An exposed β-sheet poses two chemical problems for a binder: its edge needs backbone hydrogen-bond partners, and its face needs side chains that suit a mix of hydrophobic, polar and charged groups. Here the sheet belongs to an HMA domain-containing protein from Actinobaculum, and the binder is a nanobody. All structures and effects on binding are computed estimates, untested by experiment.

Target sequence: MAIDFDRTIELKISGMTCAHCVEHVREELTELHNVENVVVTLGKSLSSALIYTPQDIPDEDLINAVAEAGDYKVEEIIR

Starting nanobody: QVQLQESGGGLVQPGGSLRLSCAASGTDADLDVMGWYRQAPGKERELVASILEDDLIAYAESVEGRFTISRDNVKNTLYLQMNSLKPEDTAMYYCRDHAHDSWGQGTQVTVSS

This is the structural model for those sequences.
């Protein structure tokens, strides 16, 4: 299966420690409007969420979605 | 740790084809979530193709139908087959292992008449 995308947004996230953290963050980000796919990867110090999307998403929406997933903090937003 | 080395770039005419390779080495080189990025002069680096979890493949709209990403897990090598090349595809192409946040050094692709 293949998807296409217009752009990606990457979040660097602190506070994630386990597989449940990854799934919660993925679920919340996937629920954002028009998000086509999300890949969340645990890191040693910062984790990464790579978001495939047809349009830009405001910083506030990204930060709020991560906060809904748990006690995690968005440290950087890379467009 | 993962080390990535791209190859296969070069100069081609519009409409031509190139195949890029990204050889992965290191203790955790499994090619799980991988991507090809490109950066043209004066522009920001952009993702053009990726292999995602469960073998889901994603292409940027600008390359869909022309580029094909694939991997060979025996050789630990990621490929980008680029067909119907256009001058706007001119860029330095990088492979990335997303799980390790590792980047290759890049290989130059130049499409010029």
């Amino acid at each position: 299966m293949a998807i296409d995308f217009d752009r990606t947004i990457e979040l660097k996230i602190s506070g994630m420690t386990c597989a449940h953290c990854v799934e919660h963050v993925r679920e919340e980000l996937t629920e954002l409007h028009n998000v086509e796919n999300v890949v969340v990867t645990l890191g040693k110090s910062l984790s990464s969420a790579l978001i495939y999307t047809p349009q830009d998403i405001p910083d506030e929406d990204l930060i709020n979605a991560v906060a809904e997933a748990g006690d995690y903090k968005v440290e950087e937003i890379i467009r | 740790q993962v080390q990535l080395q791209e190859s296969g770039g070069g100069l081609v005419q519009p409409g031509g084809s190139l195949r890029l390779s990204c050889a992965a080495s290191g203790t955790d080189a499994d090619l799980d979530v991988m991507g090809w990025y490109r950066q043209a002069p004066g522009k920001e680096r952009e993702l053009v193709a990726s292999i995602l979890e469960d073998d889901l493949i994603a292409y940027a709209e600008s390359v869909e139908g022309r580029f094909t990403i694939s991997r060979d897990n025996v050789k630990n090598t990621l490929y980008l087959q680029m067909n119907s090349l256009k001058p706007e595809d001119t860029a330095m192409y990088y492979c990335r292992d997303h799980a390790h946040d590792s980047w290759g050094q890049g290989t130059q692709v130049t499409v010029s008449s």

Numbering is sequential along each chain and follows no antibody scheme. In the starting model, binder Ile57 and Tyr59 in CDR2 and framework Glu61 pair backbone to backbone with the target's N-terminal segment, at Met1, Ile3 and Phe5. Binder Leu47 and Ala58 rest against target Phe5 and Tyr52. In CDR3, His98 meets target Thr41, Ser48 and Leu50, while Arg96 and Asp101 form salt bridges with target Glu10 and Lys12, respectively.

Each trial edits the best binder so far, called the baseline, and edits carry forward only when they improve on it.

## Trial 1

If I57M+A58W+R96K is engineered into this binder, the target is predicted to find it a looser partner. Binder Ala58 nestles against target Ile3, Phe5 and Tyr52, where tryptophan may fit awkwardly, and lysine may be an imperfect stand-in for arginine opposite target Glu10. The variant cannot be placed reliably, so both explanations are inferences.

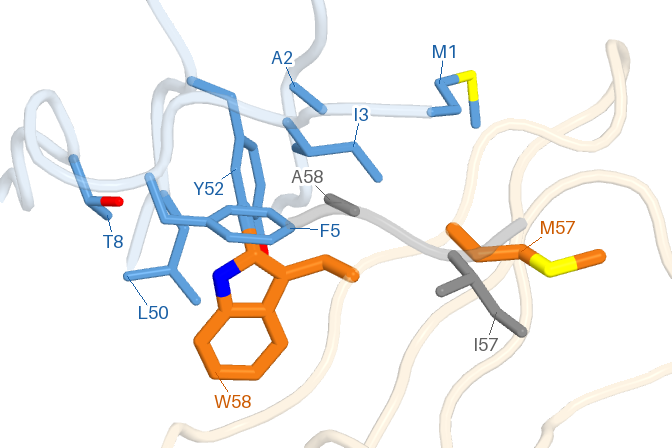
A58W and I57M near target Ile3, Phe5 and Tyr52, with old side chains gray, new ones orange and target residues blue. These views use one predicted model apiece and draw its polar contacts as dashes; some don't hold up in repeat predictions, and the text doesn't count them.

## Trial 2

The S50Y+I57L+A58D substitutions reduce predicted affinity. Binder Ser50 normally hydrogen-bonds to target Tyr52, and a tyrosine would hold its hydroxyl much farther out. Aspartate at 58 would bring charge into a hydrophobic patch, a plausible cost, though the new contacts are uncertain.

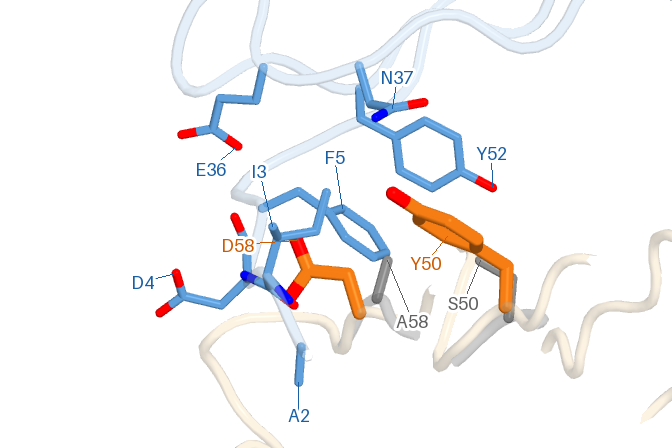
S50Y and A58D, overlaid on the baseline pose, near target Ile3, Phe5 and Tyr52.

## Trial 3

The binder with L52S+I57G+Y59S is expected to bind less avidly than the baseline. The edits strip away side chains that touch target Tyr52 and Ala2. No dependable pose emerges, but glycine's flexibility may also loosen the binder strand that pairs with the target.

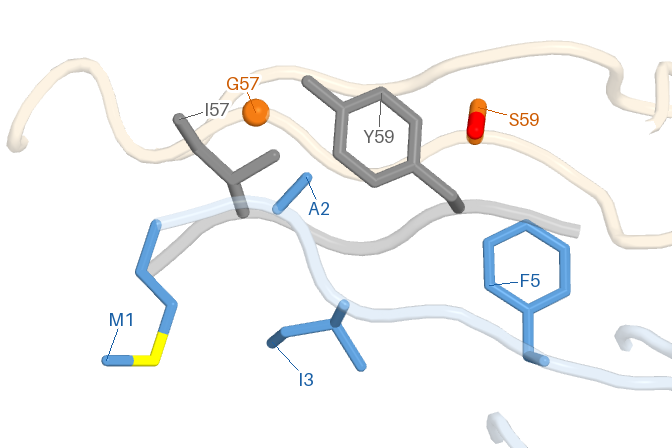
Y59S and I57G beside target Ala2, Ile3 and Phe5.

## Trial 4

With S50D+L52G+Y59F built in, the binder becomes a looser partner in the model. Phenylalanine keeps the ring at 59, while the other edits replace a hydrogen-bond partner of target Tyr52 with an acid and remove a leucine that lies against it. Disturbing that tyrosine's surroundings may be the cost, although the bound arrangement is unresolved.

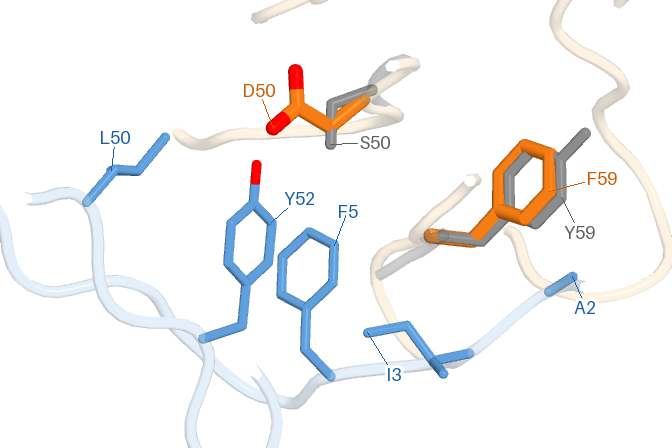
Y59F and S50D, overlaid on the baseline pose, near target Ala2, Phe5 and Tyr52.

## Trial 5

The L56A+A99F edits lower computed affinity. Binder Leu56 covers target Met1 and Ile3, which alanine may not reach, and Ala99 only grazes target Thr41. Without a reliable pose, lost packing cannot be told apart from a poorly accommodated ring.

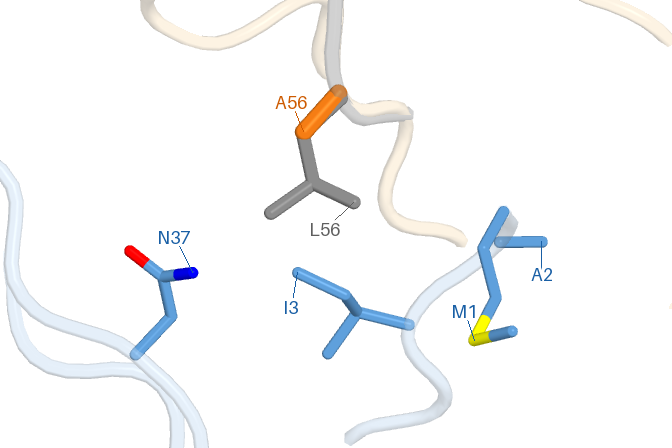
L56A near target Met1, Ile3 and Asn37.

## Trial 6

The binder carrying S50F+L52M+A58W is predicted to hold the target less avidly than the baseline. All three original side chains touch target Tyr52. Adding two aromatic rings there at once may overcrowd it, though their placement is unknown.

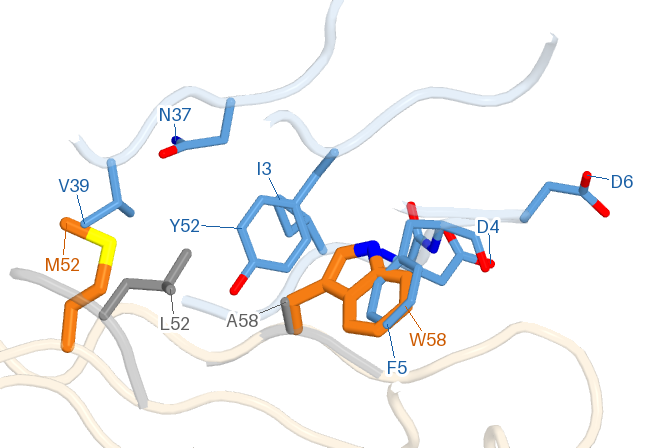
A58W and L52M, overlaid on the baseline pose, near target Phe5, Val39 and Tyr52.

## Trial 7

If D28N+Y59I+H98F is introduced, the target is predicted to gain a tighter partner. Binder Phe98 gives up histidine's hydrogen bonds to target Thr41 and Ser48 but stays against Leu50, suggesting that a nonpolar ring suits this spot. Binder Ile59 loses contact with target Ala2 yet keeps the backbone pairing, and its β-branched shape generally favors strands.

Binder residue 28 makes no lasting contact in either form, and Asp101 now lies near the like charge of target Glu10. No edit can take sole credit, and all three enter the baseline.

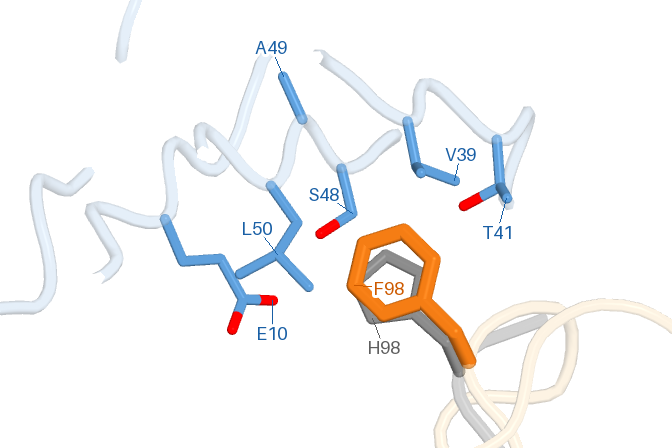
H98F beside target Thr41, Ser48 and Leu50.

## Trial 8

The I57W+I59Y+F98T substitutions reduce modeled affinity. Binder Trp57 rests on target Met1, Tyr59 regains target Ala2, and the strands stay paired. Binder Thr98, however, only brushes target Thr41, Ser48 and Leu50, so the missing ring is a plausible cause.

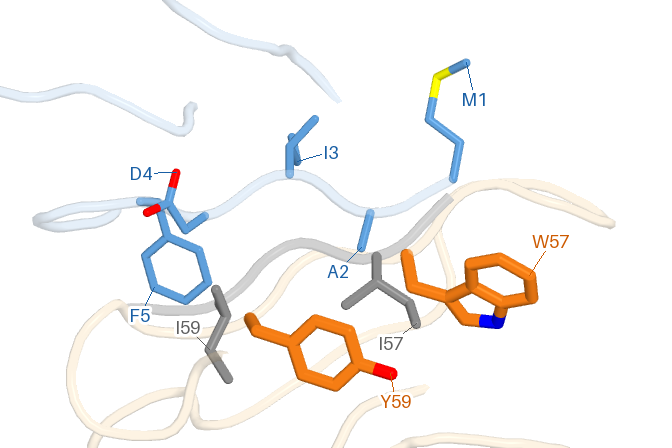
I59Y and I57W along target Met1 through Phe5.

## Trial 9

The binder with L52V+A58E is expected to bind far less avidly than the baseline. Valine shortens a side chain that reaches target Asn37 and Tyr52. Glutamate at 58, like aspartate earlier, would have to shed water among hydrophobic groups, a likely penalty although no trustworthy pose shows it.

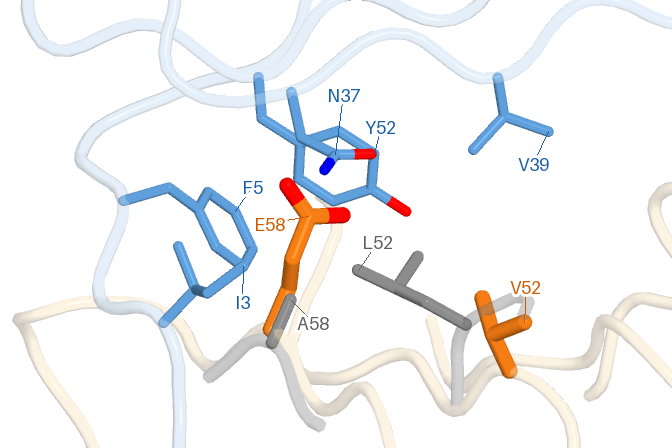
L52V and A58E, overlaid on the baseline pose, near target Phe5, Asn37 and Tyr52.

## Trial 10

Engineering in S50Y+I59R+R96W gives the target what is computed to be a looser partner. Tryptophan cannot reproduce the salt bridge from binder Arg96 to target Glu10, and the serine that bonds to target Tyr52 is also gone. Either loss could matter, but the new contacts remain undetermined.

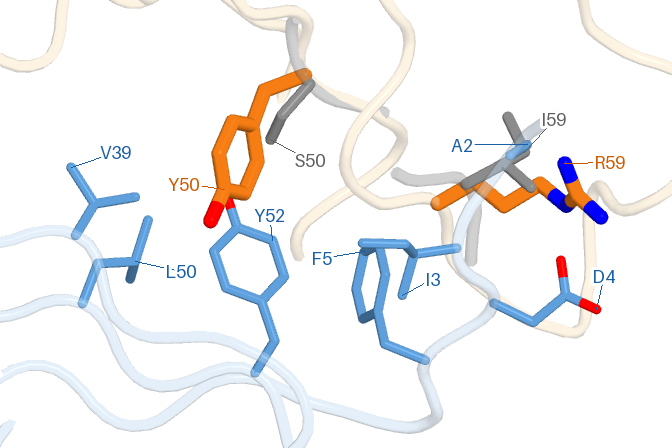
I59R and S50Y, overlaid on the baseline pose, near target Asp4, Phe5 and Tyr52.

## Trial 11

The S50G+I57V+A58L edits sharply reduce predicted affinity. Glycine has no hydroxyl to offer target Tyr52, and leucine, though hydrophobic, may have an unsuitable shape for the patch around target Ile3 and Phe5. The model settles on no clear arrangement to test either idea.

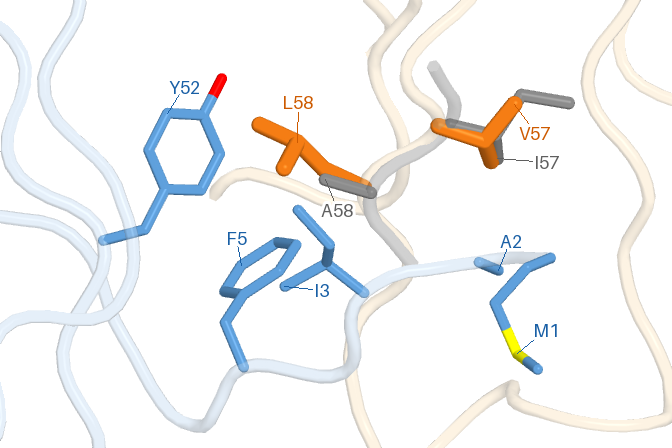
A58L and I57V, overlaid on the baseline pose, near target Ile3, Phe5 and Tyr52.

## Trial 12

The binder with R96K+F98S is predicted to bind much less avidly than the baseline. Serine removes the ring lying on target Leu50, echoing trial 8. Lysine keeps the charge facing target Glu10 but lacks arginine's flat, branched set of hydrogen-bond donors. Both changes may contribute, and the pose is uncertain.

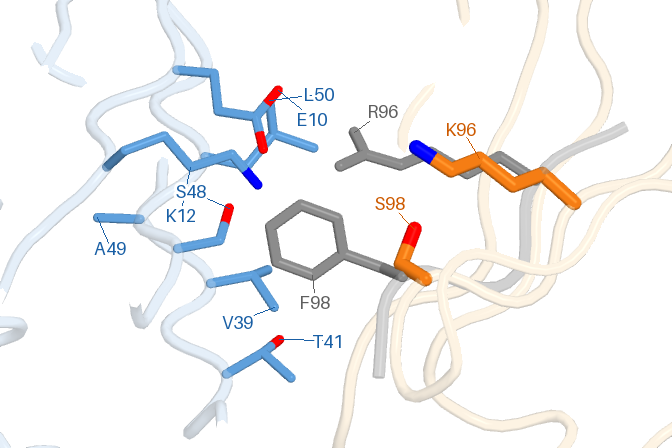
F98S and R96K near target Glu10, Lys12 and Leu50.

## Trial 13

If the binder takes on S50Y+D101G, the target is expected to find it a far looser partner. Glycine removes the acid that pairs with target Lys12, while tyrosine again replaces the small serine beside target Tyr52. Any relief of repulsion from target Glu10 seems insufficient, though the complex cannot be modeled with confidence.

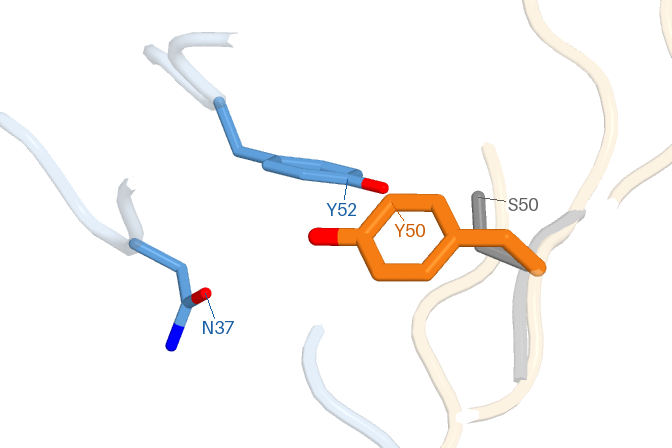
S50Y, overlaid on the baseline pose, near target Asn37 and Tyr52.

## Trial 14

The I57Y+A58F+I59R substitutions greatly reduce computed affinity. They enlarge three consecutive residues along target Ile3 and Phe5 and remove both β-branched isoleucines, which might unsettle the strand pairing. With no reliable pose, the loss cannot be assigned to any one edit.

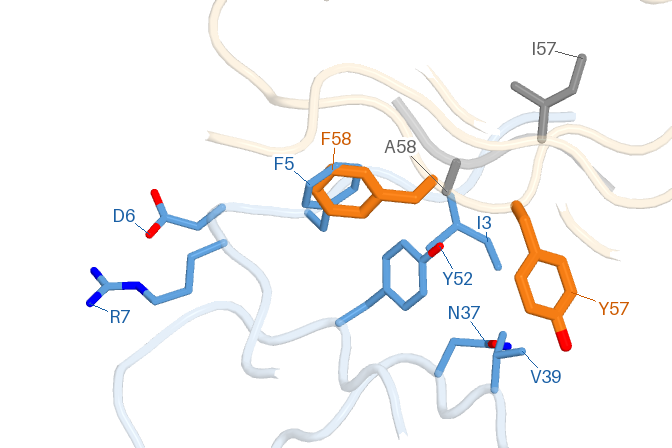
I57Y and A58F, overlaid on the baseline pose, near target Ile3, Phe5 and Tyr52.

## Trial 15

The binder with I57R+A58F is predicted to bind far more avidly than the baseline. Binder Phe58 keeps alanine's contacts with target Ile3, Phe5 and Tyr52 and extends to Asn37 and Val39. Binder Arg57 preserves the backbone bond to target Ile3 without forming a salt bridge.

The neighbors adjust: binder Leu52 shifts from target Tyr52 to Val39, and binder Ile59 picks up target Ala2 and Asp4, while binder Val33 and Leu47 release target Val39 and Thr8, respectively. Fuller packing by the ring is a plausible explanation, but trial 14 also contains Phe58, so the flanking residues evidently matter. Both edits carry forward.

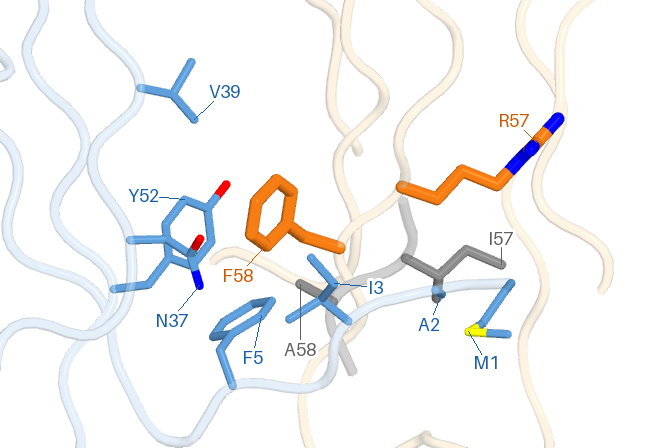
A58F and I57R near target Ile3, Phe5, Asn37, Val39 and Tyr52.

## Trial 16

With R57I+I59V+H100W built in, the binder is modeled as a far looser partner. The backbone bonds survive, but binder Val59 lacks isoleucine's contacts with target Ala2 and Asp4. Binder Leu56, Phe58 and Phe98 also lose their packing against target Ile3, Val39 and Thr41, respectively. A new contact between binder Trp100 and target Lys44 apparently fails to offset these scattered losses.

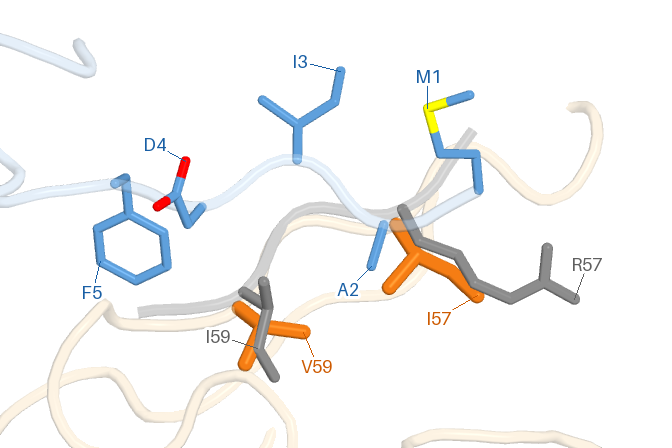
I59V and R57I beside target Ala2, Ile3 and Asp4.

## Trial 17

The F58L+I59A+R96S edits cut predicted affinity steeply. They remove the ring spanning the hydrophobic patch, trim the side chain against target Ala2 and Asp4, and abolish the charge paired with target Glu10. The variant has no dependable placement, and any of these could be responsible.

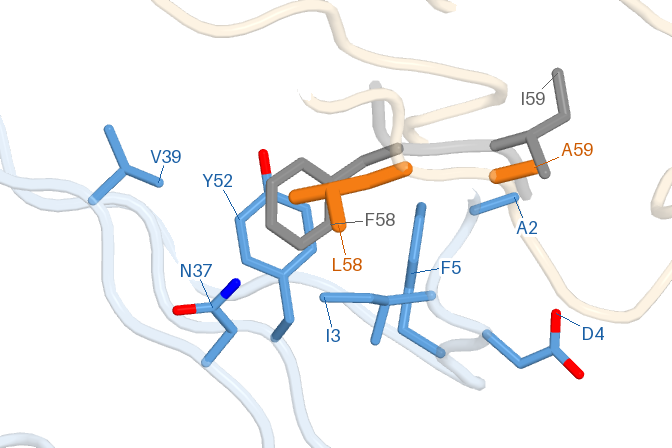
F58L and I59A near target Asp4, Phe5, Val39 and Tyr52.

## Trial 18

The binder with R57L+F58Y+A99S is expected to bind much less avidly than the baseline. Tyrosine adds a hydroxyl that may lack a partner where binder Phe58 sits. Yet Arg57 is also lost, as in trial 16, and Ala99 skims target Thr41 through Lys44. The pose is too uncertain to separate these effects.

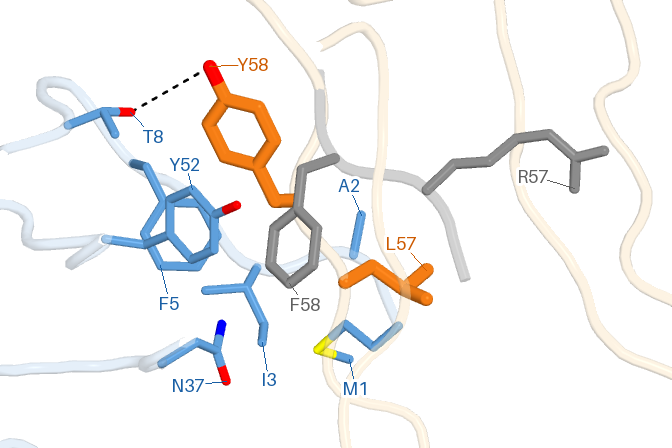
F58Y and R57L near target Ile3, Phe5, Asn37 and Tyr52.

## Trial 19

If V33A+L52H+F98W is engineered in, the target is predicted to find the binder a tighter partner. Binder His52 keeps leucine's contact with target Val39 and adds a hydrogen bond to target Tyr52. The broader ring of binder Trp98 covers target Ser48 as well as Thr41 and Leu50, and Ala33 in CDR1 settles against target Thr41.

Elsewhere, binder Leu47 regains target Thr8 and binder Leu56 leaves target Ile3. The added hydrogen bond and wider packing may both help, and all three edits are kept.

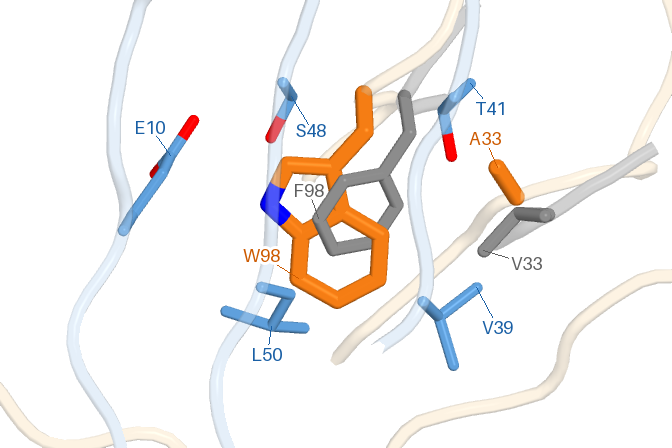
F98W and V33A beside target Thr41, Ser48 and Leu50.

## The resulting design

The best design comes from trial 19 and carries D28N+V33A+L52H+I57R+A58F+Y59I+H98W relative to the start. Its interface is confidently modeled, and its predicted binding is far better than the starting nanobody's.

Final nanobody: QVQLQESGGGLVQPGGSLRLSCAASGTNADLDAMGWYRQAPGKERELVASIHEDDLRFIAESVEGRFTISRDNVKNTLYLQMNSLKPEDTAMYYCRDWAHDSWGQGTQVTVSS

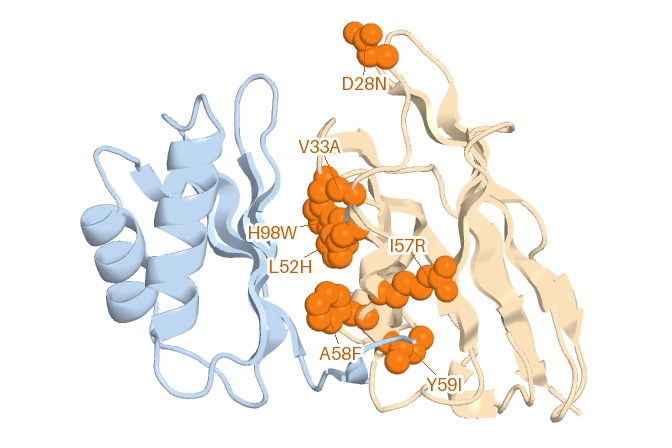
The whole final complex, with the target pale blue, the binder pale orange and side chains that differ from the start as orange spheres.

## What this target wants

The predictions favor a binder whose backbone at 57, 59 and 61 pairs with the target strand at Ile3 and Phe5. The preferred side chains are arginine at 57, isoleucine at 59 and, between them, a phenylalanine spanning target Ile3, Phe5, Asn37, Val39 and Tyr52. Around target Tyr52, they favor hydrophobic support from binder Leu47 and hydrogen bonds from a small Ser50 and from His52.

In CDR3, they favor a broad aromatic ring at 98 over target Thr41, Ser48 and Leu50, accompanied by a small residue at CDR1 position 33. Binder Arg96 and Asp101 complement the charges of target Glu10 and Lys12.

The predictions disfavor designs with an acid at 58, and those with leucine, tyrosine or tryptophan there also fare poorly. So do designs that replace Ser50, shrink residue 52 or 59, put a small polar residue at 98, or alter either salt bridge. Because every trial combines edits, these preferences are inferred from combinations and may change with the neighboring residues.